Designing a minibinder against a DUF2249 domain-containing protein

The target is a DUF2249 domain-containing protein from a Dehalococcoidia bacterium, possibly a single domain of it. The starting design is a 94-residue minibinder that rests against it with two helices.

Target sequence: MTDAREVDLRGIDLSQLVAHAQLVIDAATAGEHLLVLADHQVVLTYLVPTAATNGLRCRFGPPDGGVWRVELSPRQKPASAEPDAGKE

Starting design: NRPLTKKEIKDLAIEVDVFVTKGIPFIELVVKNPEDEELKGTAILPFKLIGPIGTGNVEMLERVAKETGNPRYARLVRDGKKLLRDMDEYLRAN

Predicted structure:
Amino acid sequence: MTDAREVDLRGIDLSQLVAHAQLVIDAATAGEHLLVLADHQVVLTYLVPTAATNGLRCRFGPPDGGVWRVELSPRQKPASAEPDAGKE
Amino acid sequence: NRPLTKKEIKDLAIEVDVFVTKGIPFIELVVKNPEDEELKGTAILPFKLIGPIGTGNVEMLERVAKETGNPRYARLVRDGKKLLRDMDEYLRAN
Repeated sequence: MTDAREVDLRGIDLSQLVAHAQLVIDAATAGEHLLVLADHQVVLTYLVPTAATNGLRCRFGPPDGGVWRVELSPRQKPASAEPDAGKE
Repeated sequence: NRPLTKKEIKDLAIEVDVFVTKGIPFIELVVKNPEDEELKGTAILPFKLIGPIGTGNVEMLERVAKETGNPRYARLVRDGKKLLRDMDEYLRAN
């Protein structure tokens, strides 16, 4: 059972918001499970593609009251694809 | 129907820049990995949701590009339109 750490990105000016979104990606890449709250669509257009290209799982639904809720977590390995011993 | 402020134009350019710079590698990844069912499932809903957002922002930035003559905005619009076409094409095929 994994509790997601809540990260509230609401009220952050767009000029700074992208940098905060990247910090979220960095934390999820390090293994954290995160629930991101955002009031600007740029968080969605940043996080969803970037999570996919970084091998992360990303879940979200429609906004509620103008708030996007985006869950990020490490991607689980496919059951049929047991990895070789790690590479760099 | 009021003119956009300088800050609103700057913010719009950021939105389209993110859309293009993050969206292009994303759709390339999805198209190049057709066997990855989790990735495909992850792509369909975002394409359906962010496509209309991207369309609106690209259309607004296109007006700004024409008014200002700014070549960076014109390039972003060009790339954004291509991305939107590629996303729409993917949704039709899947």

On the binder's first helix, D11, I14 and E15 meet target L14, and E15 hydrogen-bonds to target Q41. Binder V18, K22, F26 and L29 follow the target helix from V42 to T53. On the binder's second helix, L45, P46 and L49 gather around target F60. Salt bridges join binder K7 to target D13, and binder D36 and E38 to target R75, with E38 also reaching target R57.

All structures and binding changes here come from a computer model's assessment of predicted interfaces, and none is measured. Each step makes substitutions in the best binder so far, called the parent, and is compared with it.

1. Problem: What do T42E and N57L do together on the second helix? Solution: The design is predicted to bind better and becomes the parent. Binder T42 only grazes target C58, whereas the longer, acidic E42 forms a salt bridge with target R75, which loses its bridge to binder D36. Binder position 57 stays at the fringe of target Q41. The new charge pair may help, but neither substitution is tested alone.

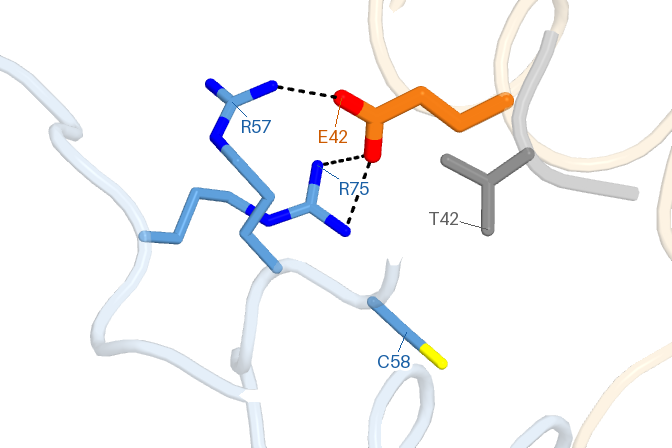
T42E beside target R57, C58 and R75, with the old side chain gray, the new one orange and target residues blue. Here and below, any dashes link polar atoms that lie close in one sampled model; the description keeps to bonds found in a majority of the models.

2. Problem: How does the parent respond to G23S with I53V? Solution: The modelled interaction gets weaker, and the parent stays. Binder position 23 hardly reaches target P49 either way. On the second helix, the shorter V53 keeps target Q41 but loses T45, and binder L45 and L49 also give up packing. Looser nonpolar contact is a plausible cause, though G23S may contribute.

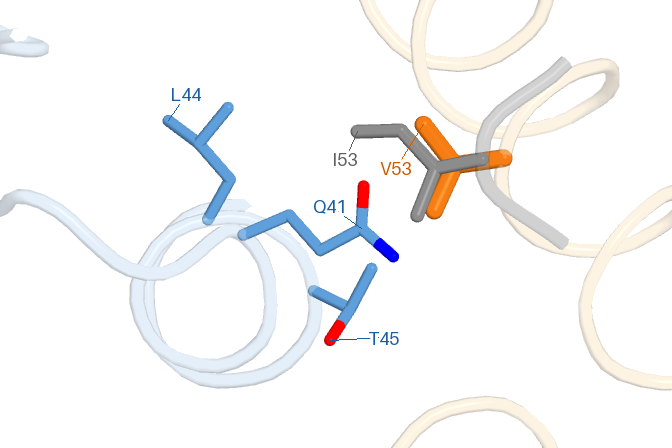
I53V with target Q41, L44 and T45.

3. Problem: What follows from E15D on the first helix? Solution: It is computed to be unfavorable and is dropped. Binder E15 packs against target H40 and V42 and hydrogen-bonds to Q41, while aspartate, one carbon shorter, merely brushes them. It may hold a charge near the surface without the reach to find a partner.

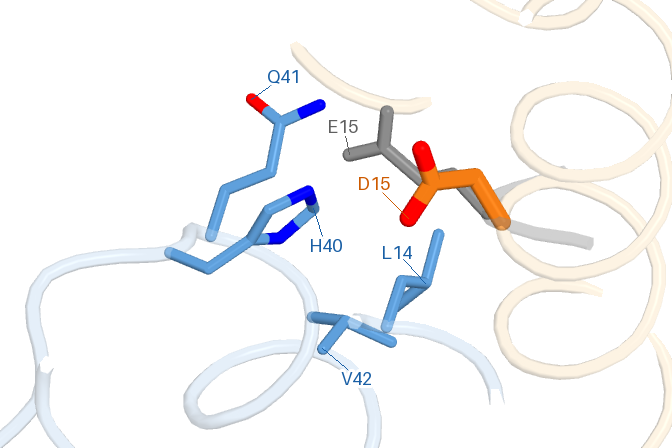
E15D with target L14, H40, Q41 and V42.

4. Problem: What happens with P46Y on the second helix? Solution: It comes out ahead in the prediction and is carried forward. Proline touches target V48 and F60, and tyrosine keeps these while extending to target T45 and P49. Binder E42 also gains a hydrogen bond to the backbone of target C58. The broad ring probably fills this largely nonpolar patch more completely.

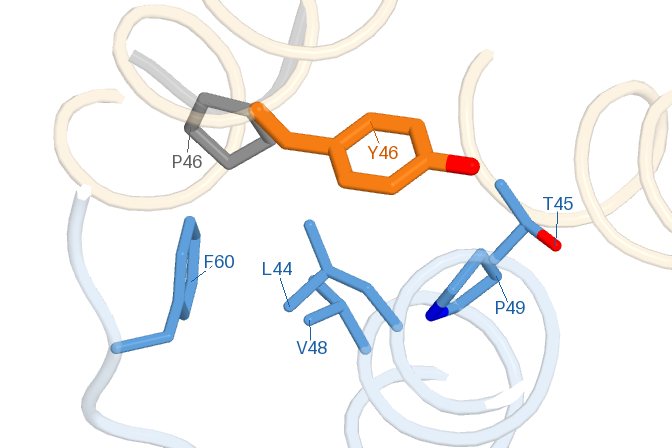
P46Y among target L44, T45, V48, P49 and F60.

5. Problem: How does L49E fare one helical turn away? Solution: Predicted binding is about the same, so the parent stands. Binder L49 lies against target F60, G61, P62 and W68, while glutamate keeps F60 and P62. Its carbon stem may supply enough packing, with the charge facing solvent.

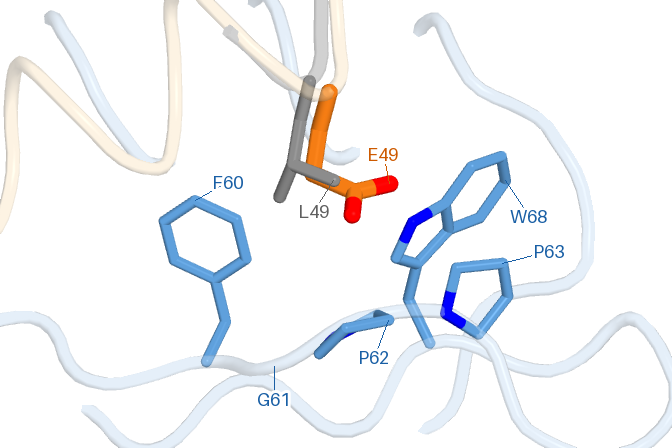
L49E with target F60, G61, P62 and W68.

6. Problem: What is the effect of N33R with E42D? Solution: The calculation has no real preference, and neither is kept. Binder loop position 33 has no lasting target contact. The shorter D42 gives up its bonds to target C58 and R75 and lies against F60. Binder D36 replaces E38 in pairing with target R75, which may compensate.

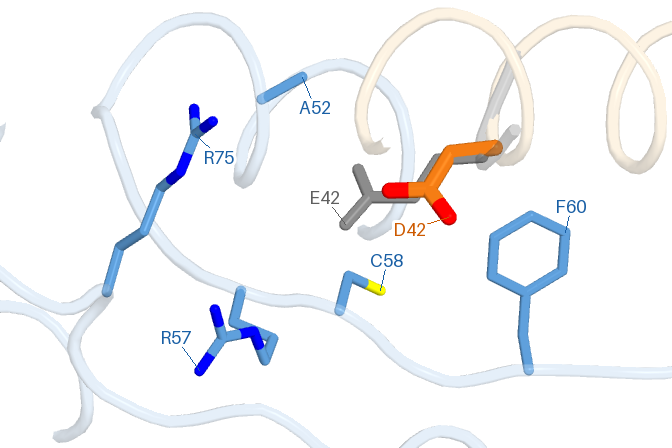
E42D with target R57, C58, F60 and R75.

7. Problem: What do E35R and L45W change? Solution: The pair comes out level in the prediction and is set aside. Binder loop position 35 stays clear of the target. On the second helix, L45 touches target F60, while tryptophan adds G61, P62 and a hydrogen bond to the F60 backbone. Binder I50 loses target L44, but the contacts do not clearly explain the absence of a gain.

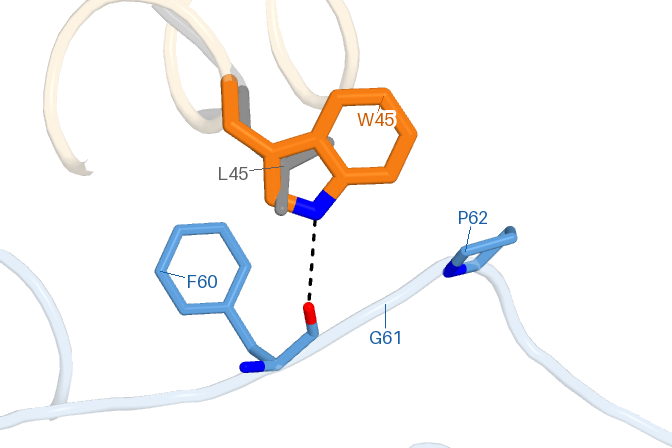
L45W against target F60, G61 and P62.

8. Problem: Where do E35K and L39D leave the design? Solution: The modelled interaction holds steady, and the parent remains. Binder K35 finds no stable partner. On the second helix, L39 only skims target A52 and R75, whereas D39 forms a salt bridge with R75, as does binder D36. Binder E38 and E42 lose theirs, suggesting that the acids simply trade places.

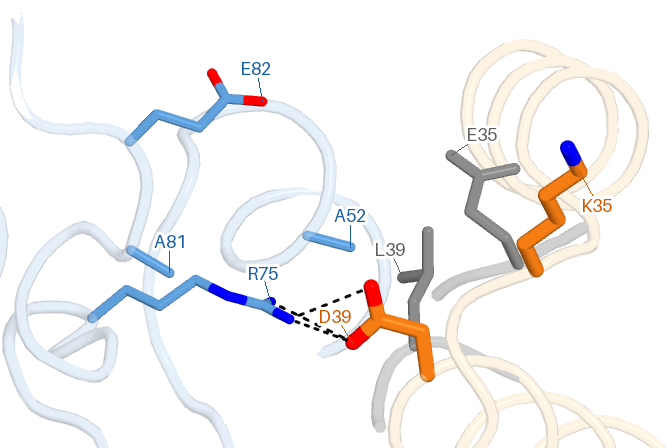
L39D and E35K with target A52, R75, A81 and E82.

9. Problem: What does E35D do alone? Solution: Computed binding is essentially unchanged, and E35 stays. Neither acid holds a contact with the target from this loop, so chain length probably matters little.

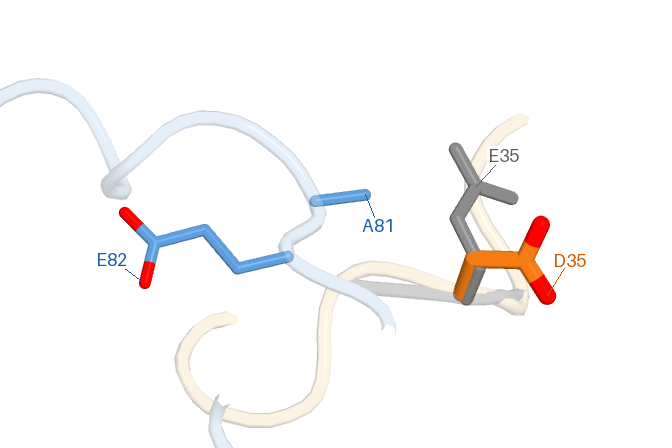
E35D with target A81 and E82.

10. Problem: How do E15Q and K22Y perform on the first helix? Solution: They are predicted to bind much like the parent and are not adopted. Binder Q15 retains target L14 and the hydrogen bond to Q41 and adds V42, so that bond needs no charge. Binder Y22 covers target Y46 and P49 as lysine does, its ring apparently standing in for the lysine stem.

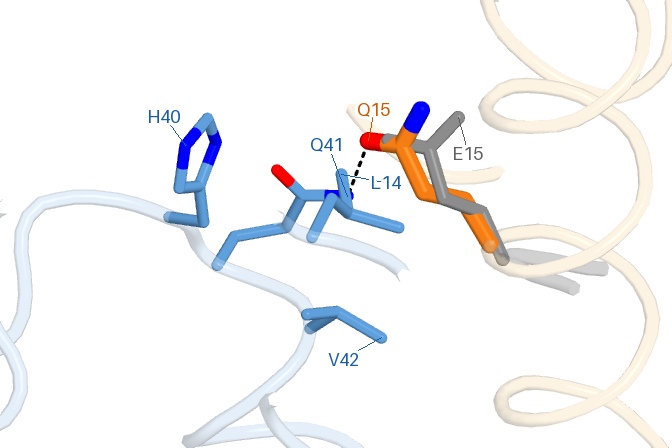
E15Q with target L14, H40, Q41 and V42.

11. Problem: What comes of L57M on the second helix? Solution: It is computed to be neutral, leaving L57 in place. Both nonpolar side chains only graze target Q41. Binder E15 loses its hydrogen bond to that residue, which suggests the bond is dispensable.

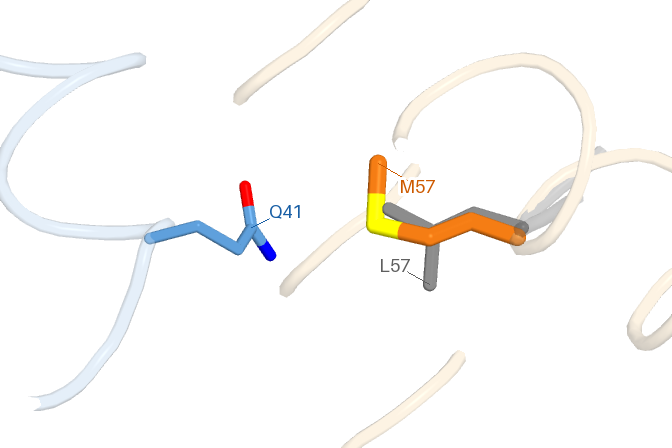
L57M near target Q41.

12. Problem: What results from F19G with E38M? Solution: The prediction hardly moves, and the parent is retained. Binder F19 on the first helix scarcely meets target T45, so little contact goes with its ring. Binder M38 replaces salt bridges to target R57 and R75 with packing against them. Binder E42 also loses R75, but D36 picks it up, perhaps offsetting the losses.

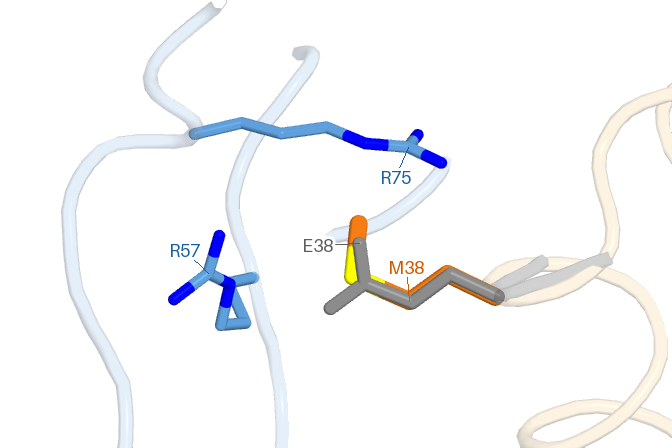
E38M with target R57 and R75.

13. Problem: How does E35D combine with L39M? Solution: The calculation rates the pair about equal to the parent, which stays. Binder D35 remains unengaged, and M39 brushes target A52 while losing leucine's faint contact with R75. Both positions seem too peripheral for such conservative changes to register.

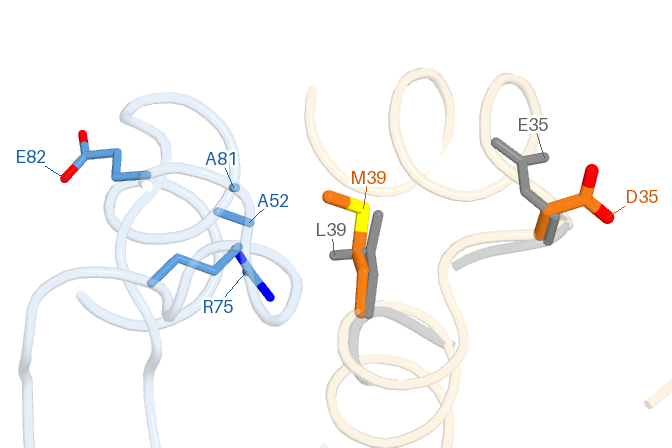
L39M and E35D with target A52, R75, A81 and E82.

14. Problem: What does E35L do in the loop? Solution: The modelled interaction is no stronger or weaker to speak of, so E35 is kept. Leucine, like glutamate, makes no steady target contact, which probably explains the indifference to charge.

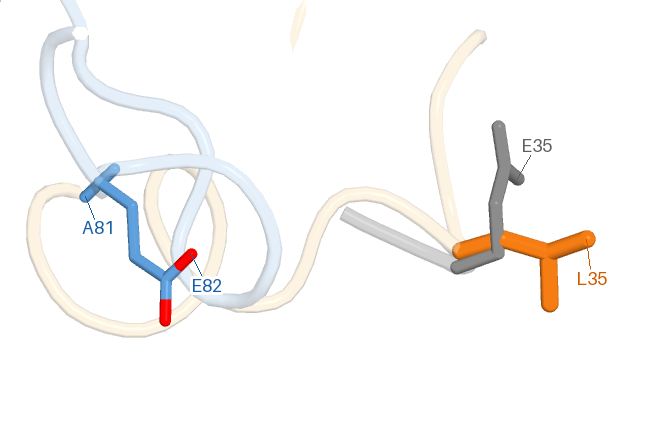
E35L with target A81 and E82.

15. Problem: What happens with D36L and E42W? Solution: They tie with the parent in the prediction and are left behind. Binder position 36 is off the target before and after. Binder W42 loses the salt bridge to target R75, but keeps the hydrogen bond to the C58 backbone and spreads over target A51, A52, R57, C58 and F60. Packing may be making up for the charge pair.

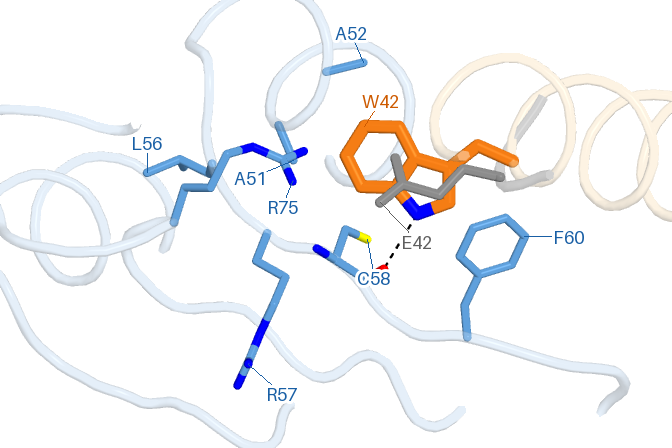
E42W among target A51, A52, R57, C58, F60 and R75.

16. Problem: How does E15Q fare alongside L39V? Solution: Predicted binding stays similar, and the parent is unchanged. Binder Q15 again touches target L14 and V42 and hydrogen-bonds to Q41, while V39 just skims target R75. Glutamine's length and polar tip appear to reproduce what glutamate offers.

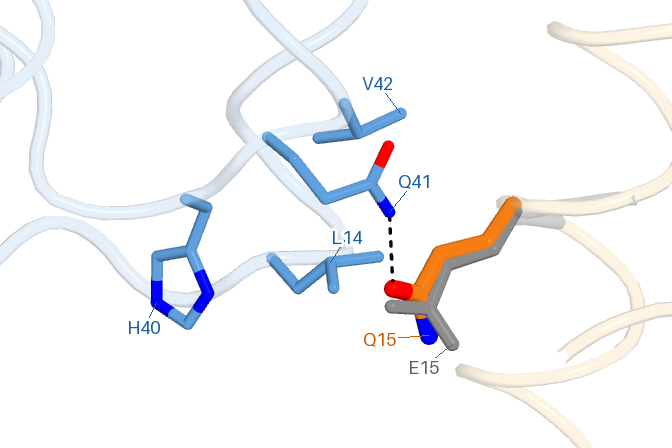
E15Q beside target L14, H40, Q41 and V42.

17. Problem: What is the effect of D11V on the first helix? Solution: The calculation neither favors nor disfavors it, and D11 remains. Valine packs on target L14 as aspartate does, while binder E15 loses L14 and binder K7 loses its salt bridge to target D13. These losses may cancel any benefit of a nonpolar neighbor for L14.

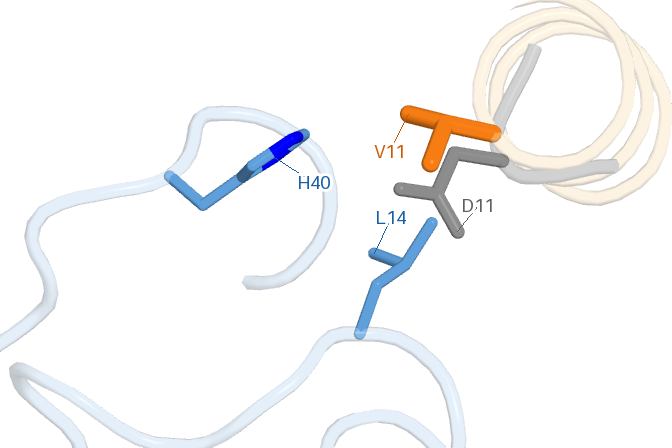
D11V with target L14 and H40.

18. Problem: What do E15A and D36Y do together? Solution: Computed binding is comparable to the parent's, so neither is adopted. Binder A15 gives up target L14 and the hydrogen bond to Q41, while Y36 reaches from the loop to lie against target R75. That may compensate, or alanine may be tolerated because, unlike aspartate in step 3, it leaves no unpaired charge.

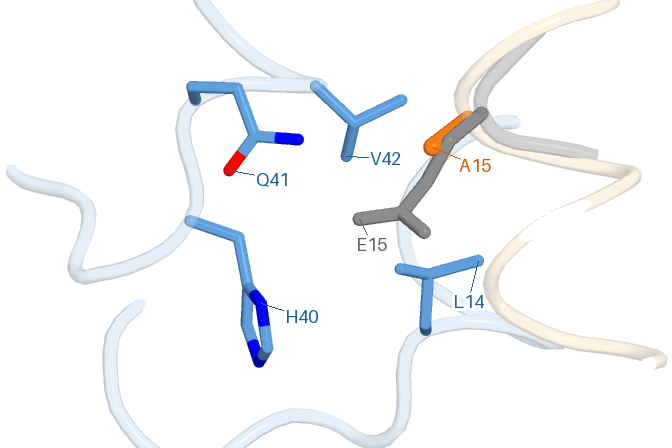
E15A with target L14, H40, Q41 and V42.

19. Problem: How does the design respond to E42T with Y46F? Solution: It comes out even in the prediction, and the parent stands. Binder F46 keeps tyrosine's contacts and adds target L44, suggesting that the ring matters more than the hydroxyl. Binder T42 exchanges the bonds to target C58 and R75 for packing on F60, and binder D36 pairs with R75. Glutamate at 42 therefore looks replaceable in this setting.

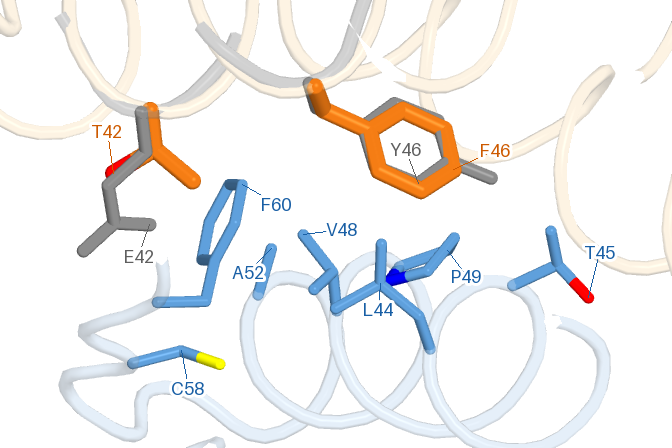
Y46F and E42T with target T45, V48, P49, C58 and F60.

The best design is the one from step 4, carrying T42E, N57L and P46Y. It is predicted to bind far better than the start, and its modelled interface is confident.

Final design: NRPLTKKEIKDLAIEVDVFVTKGIPFIELVVKNPEDEELKGEAILYFKLIGPIGTGLVEMLERVAKETGNPRYARLVRDGKKLLRDMDEYLRAN

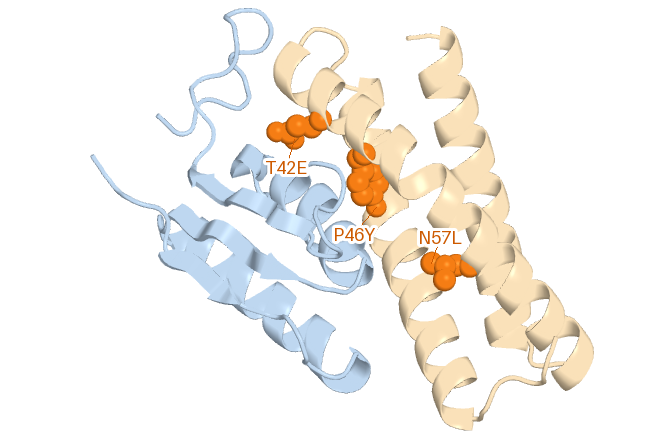
The whole final complex, with the target pale blue, the binder pale orange and side chains that differ from the start as orange spheres.

Against this target, the predictions most clearly favor an aromatic ring at binder position 46, covering target T45, V48, P49 and F60. Nonpolar binder residues L45, L49, I50 and I53 surround it, although L49 tolerates glutamate. Binder I14, V18, F26 and L29 supply packing from the first helix but are never varied, and position 22 accepts lysine or tyrosine against target Y46 and P49.

Target R75 pairs with acids at binder positions 36, 38, 39 or 42, and no particular bridge appears essential. The calculation favors E42 and L57 as a pair, while extra acid or bulk nearby brings no further predicted gain. Binder position 15 suits glutamate or glutamine facing target Q41, and loop position 35 accepts acidic, basic or nonpolar side chains. The predictions advise avoiding aspartate at binder position 15 and the combination of G23S with I53V.